Biochemist: The starting design is a nanobody against small ribosomal subunit protein bS6 from Candidatus Acidulodesulfobacterales.

The target sequence is: MTKGGILKNNIFSDINHNFPRKYETVIIINPDLDDSQYNQFIEKIKGIIVKENAEIISISDWGLRKLSYEIKKISKGRYVVIHFLAKSNVVAELERNLRNIEDCLRYQTVLFTNDLESSKEEAVNV

The starting nanobody is: QVQLVESGGGLVQAGGSLRLSCAASGITVSRYDMGWYRQAPGKERELVAGIYSGVDHTYYADSVKGRFTISRDNAKNTVYLQMNSLKPEDTAVYYCAAFENGPDRKSYWGQGTQVTVSS

How does it sit?

Structural biologist: Every structure and binding effect here comes from a computer model's assessment of the interface, not from measurement. Numbering runs sequentially along each chain, with no antibody scheme.

The binder's D33, Y37, L47, Y52 and F99 gather around F19 in a target loop. D33 also forms a salt bridge with target K22, while CDR2 lies against the target's strands. CDR3 hydrogen-bonds through its backbone to target R21.

Biochemist: With that as the parent, what does R105H do?

Structural biologist: It is expected to help. In CDR3, arginine places a positive charge beside target R21. Histidine still touches that residue and adds target H17 and F19, so a mostly neutral ring probably eases repulsion and improves packing. This becomes the parent.

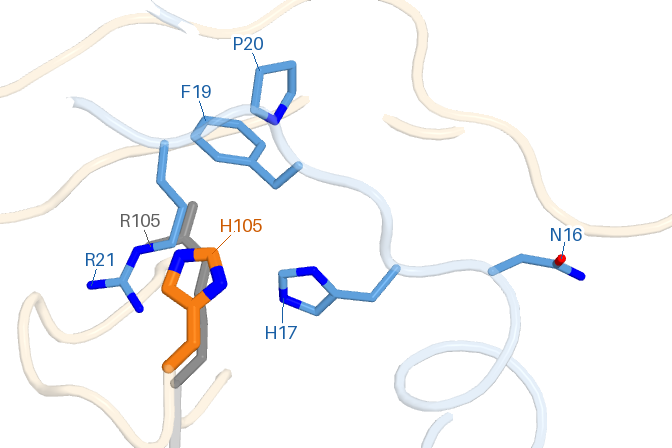
R105H near target H17, F19 and R21, with the old side chain gray, the new one orange and target residues blue. Here and below, any dashes link polar atoms that lie close in one sampled model; the text goes by what most predictions agree on, which may be fewer bonds.

Biochemist: What about D33G+Y59Q+G102Y?

Structural biologist: That is a large predicted loss, with no reliable placement of the binder. In the parent, D33 pairs with target K22, Y59 rests on target P20, and the G102 backbone bonds to target R21. Lost charge, lost packing or added bulk could each be responsible.

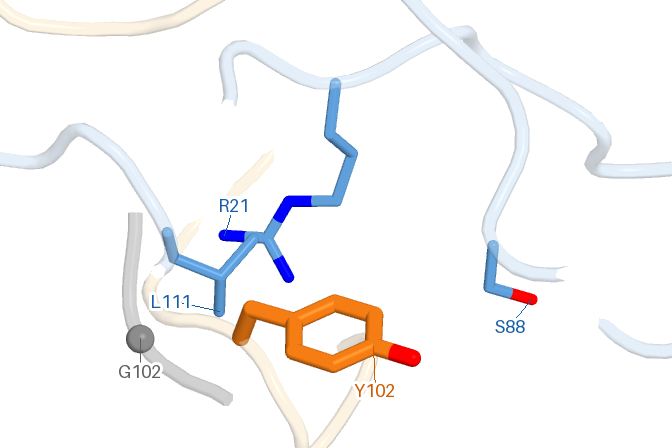
G102Y laid onto the parent's pose, near target R21, S88 and L111.

Biochemist: And D33N+I51F+Y52R?

Structural biologist: Predicted binding is much weaker, and the model finds no convincing complex. I51 only grazes target F19, but Y52 in CDR2 contacts target F19, P20, K22 and L85. Putting arginine there while neutralizing D33 plausibly suits the target lysine poorly, though the effects cannot be separated.

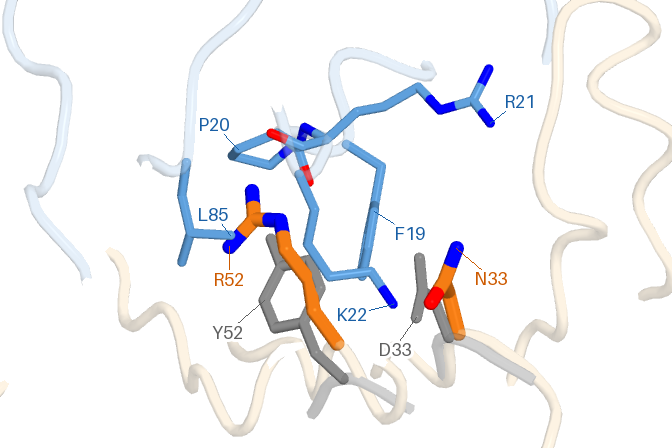
Y52R and D33N laid onto the parent's pose, near target F19, P20 and K22.

Biochemist: How does F99Y fare?

Structural biologist: It is expected to hurt. This CDR3 ring still meets target H17 and F19, but the binder shifts, and framework Y37 loses its hydrogen bond to the target H17 backbone. The added hydroxyl may be awkward to accommodate.

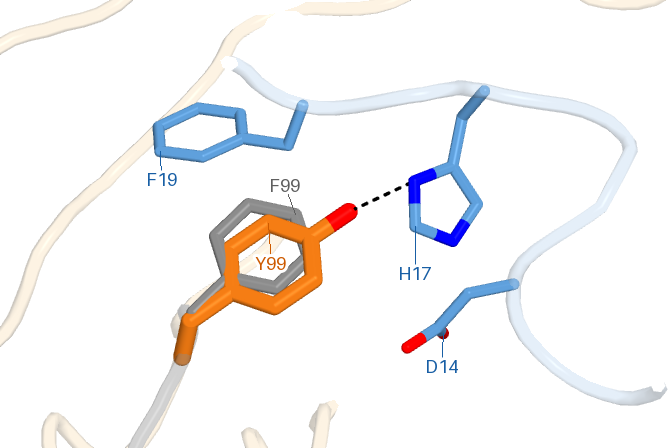
F99Y near target H17 and F19, with the parent laid onto the new pose.

Biochemist: What happens with S53D?

Structural biologist: The calculation disfavors it. S53 in CDR2 bonds to target K22 through both backbone and side chain. Aspartate keeps only the backbone bond in a shifted pose, and forms no salt bridge despite its complementary charge.

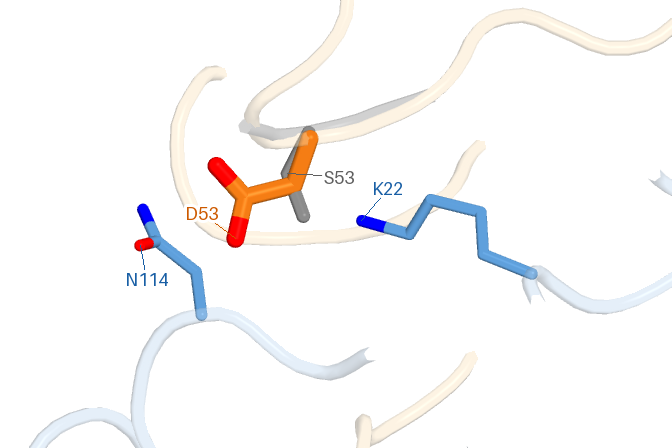
S53D near target K22 and N114, with the parent laid onto the new pose.

Biochemist: And S53T+Y108G?

Structural biologist: This candidate is a predicted gain and becomes the parent. T53 also keeps only the backbone bond to target K22, so losing serine's side-chain bond may not explain the aspartate result.

Y108 has no stable contact, whereas G108 brushes target F12. The binder resettles, bringing Y32 and E100 against that ring, and H105 replaces Y37 in bonding to target H17. Removing tyrosine's bulk may allow this, but neither substitution is isolated.

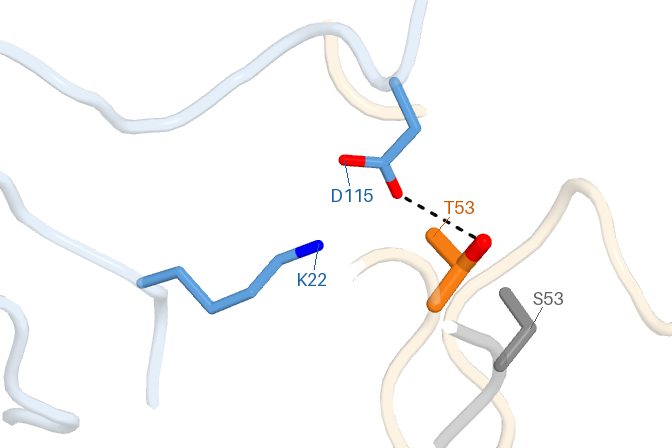
S53T near target K22 and D115.

Biochemist: What comes of V55K+Y59Q+E100K?

Structural biologist: It is predicted to diminish binding greatly, leaving the pose uncertain. In the parent, V55 touches target K22 and F112, Y59 meets target P20 and K87, and E100 touches target F12. New lysines may be unwelcome on this basic surface, although losing the Y59 ring could also matter.

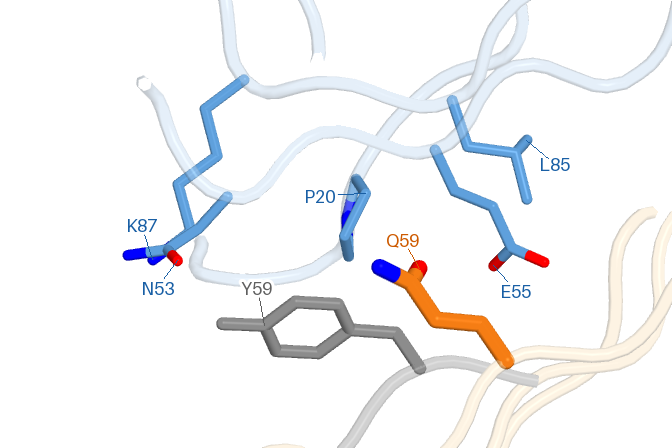
Y59Q near target P20, L85 and K87.

Biochemist: What about Y52A alone?

Structural biologist: Predicted binding is far weaker, with no dependable pose. Alanine removes the ring spanning target F19, P20, K22 and L85, along with the hydrogen bond to the target P20 backbone. That suggests this tyrosine is an anchor.

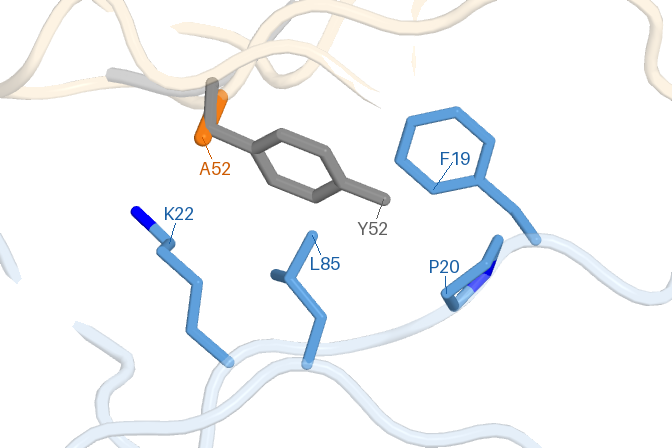
Y52A laid onto the parent's pose, near target F19, P20, K22 and L85.

Biochemist: How does H105N compare?

Structural biologist: It is a predicted loss. Asparagine hydrogen-bonds to target H17 and R21 but gives up histidine's packing against target H17 and F19. Arginine lacks that packing too, so the ring seems more useful than extra polar bonds.

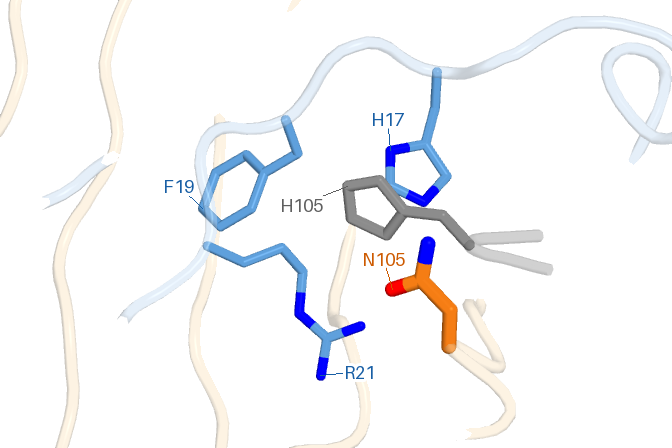
H105N near target H17, F19 and R21.

Biochemist: And R31Q+F99A?

Structural biologist: The pair is expected to hurt badly. Position 31 in CDR1 makes no lasting contact either way. A99 still touches target F19 but loses target H17. As the binder moves, H105 stops packing against both, and Y59 leaves target P20. The missing phenyl ring is the likelier cause, though that is an inference.

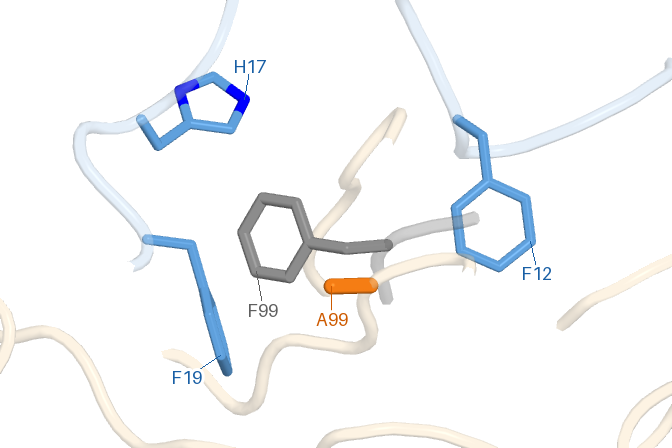
F99A near target F12, H17 and F19.

Biochemist: What does H57D+K106L do?

Structural biologist: It is strongly disfavored by the calculation. The binder's H57, in CDR2, hydrogen-bonds to target E55 and lies against target I57 and L85. Aspartate pairs with target K22 instead, while D33 and T53 lose their bonds to that lysine. The new acid may pull the interface out of register. However, L106 also loses the contact K106 makes with target S13.

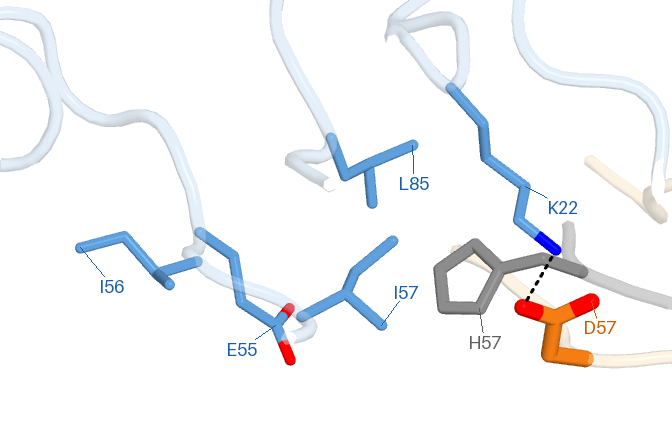
H57D near target K22, E55, I57 and L85.

Biochemist: And F99Y+H105R+S107E?

Structural biologist: That gives a large predicted loss. Y99 loses target H17, and R105 gives up target H17 and F19 while restoring like charge beside target R21. E107 keeps the backbone bond to target S13 and adds contact with target N16. Y99 and R105 are each disfavored in single comparisons, so they probably contribute.

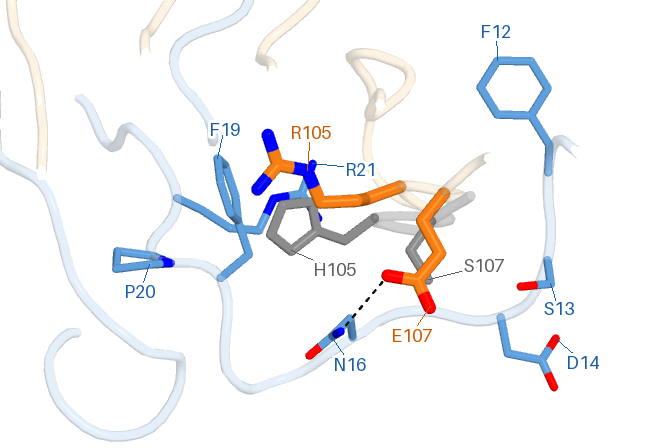
S107E and H105R near target S13, N16, F19 and R21.

Biochemist: What about N101D+G102T+G108S?

Structural biologist: It is predicted to boost binding and becomes the parent. N101 in CDR3 only skims the surface, whereas D101 forms a salt bridge with target K22, touches target T113 and hydrogen-bonds to target N114. T102 keeps the backbone bond to target R21, and P103 adds another.

S108, Y32 and E100 are now clear of target F12, and Y37 takes over from H105 in bonding to target H17. The aspartate offers an attractive explanation, but it cannot be credited alone.

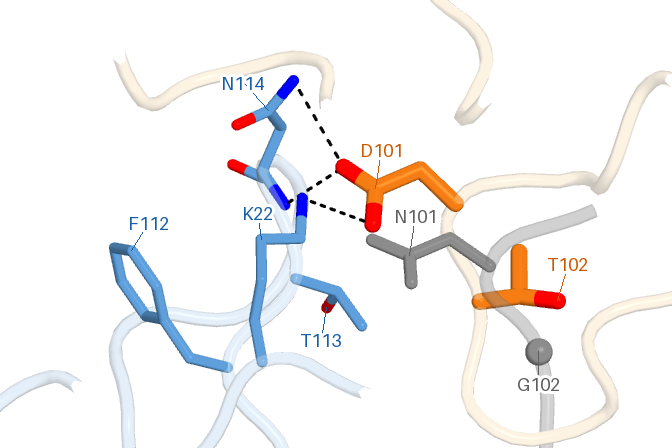
N101D and G102T near target K22, T113 and N114, with the previous parent laid onto the new pose.

Biochemist: How does M34W+P103D fare?

Structural biologist: Predicted binding is essentially unchanged, so the parent stays. Either residue at position 34 in CDR1 hardly reaches target F19. D103 trades proline's backbone bond to target R21 for contact with target L111, while H105 gains a bond to that arginine. These changes may cancel.

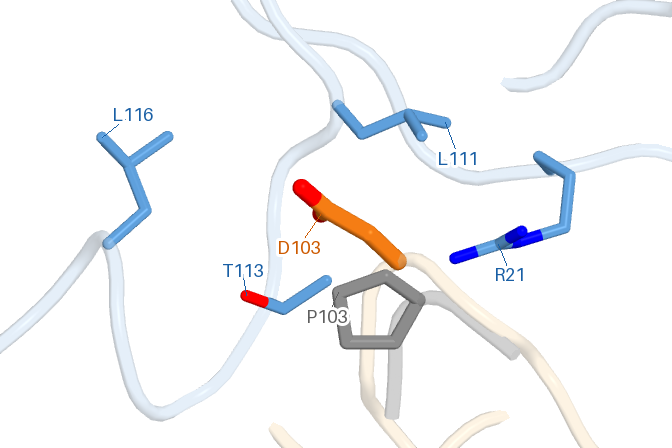
P103D near target R21, L111 and T113.

Biochemist: And G54P?

Structural biologist: It is expected to hurt greatly. Both glycine and proline make only glancing contact around target N114, but the pose changes and neighboring V55 loses target K22 and I57. Proline probably restricts a backbone shape that CDR2 needs.

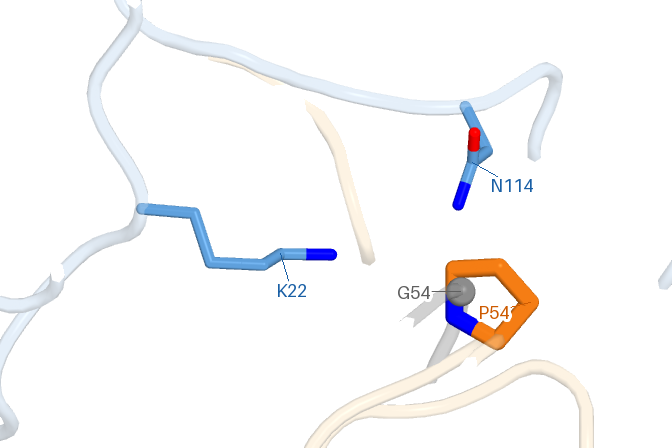
G54P near target K22 and N114, with the parent laid onto the new pose.

Biochemist: Which design comes out best overall?

Structural biologist: The one carrying S53T+N101D+G102T+R105H+Y108S. Its predicted binding is far stronger than the starting design's, and its interface is modelled with confidence.

Its sequence is: QVQLVESGGGLVQAGGSLRLSCAASGITVSRYDMGWYRQAPGKERELVAGIYTGVDHTYYADSVKGRFTISRDNAKNTVYLQMNSLKPEDTAVYYCAAFEDTPDHKSSWGQGTQVTVSS

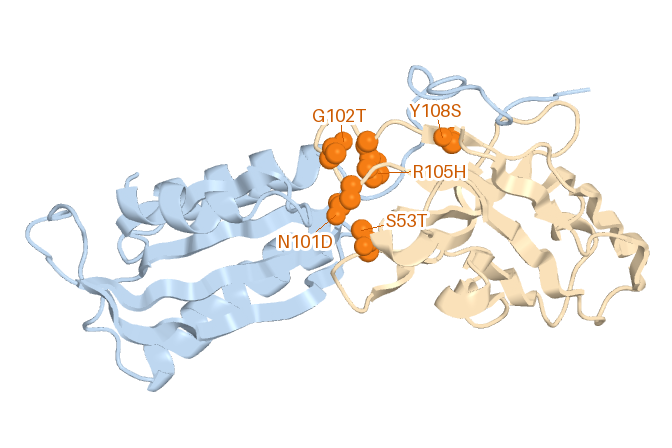
The final complex, with the target pale blue, the binder pale orange and side chains that differ from the start as orange spheres.

Biochemist: So what does this target want from a binder?

Structural biologist: The predictions favor rings around target H17, F19 and P20, especially the binder's Y52, F99 and H105, supported by Y37, L47 and Y59. They favor designs with acids at binder positions 33 and 101 meeting target K22, and CDR3 backbone bonds to target R21. V55 and H57 cover the target's strands. The evidence for those two residues and the acids comes only from combined substitutions.

The predictions disfavor removing the central rings, adding a hydroxyl at binder position 99, placing positive charge beside target R21, or putting proline at binder position 54. Acids also seem to need precise placement, since candidates with aspartate at binder position 53 or 57 are predicted losses despite lying near target K22.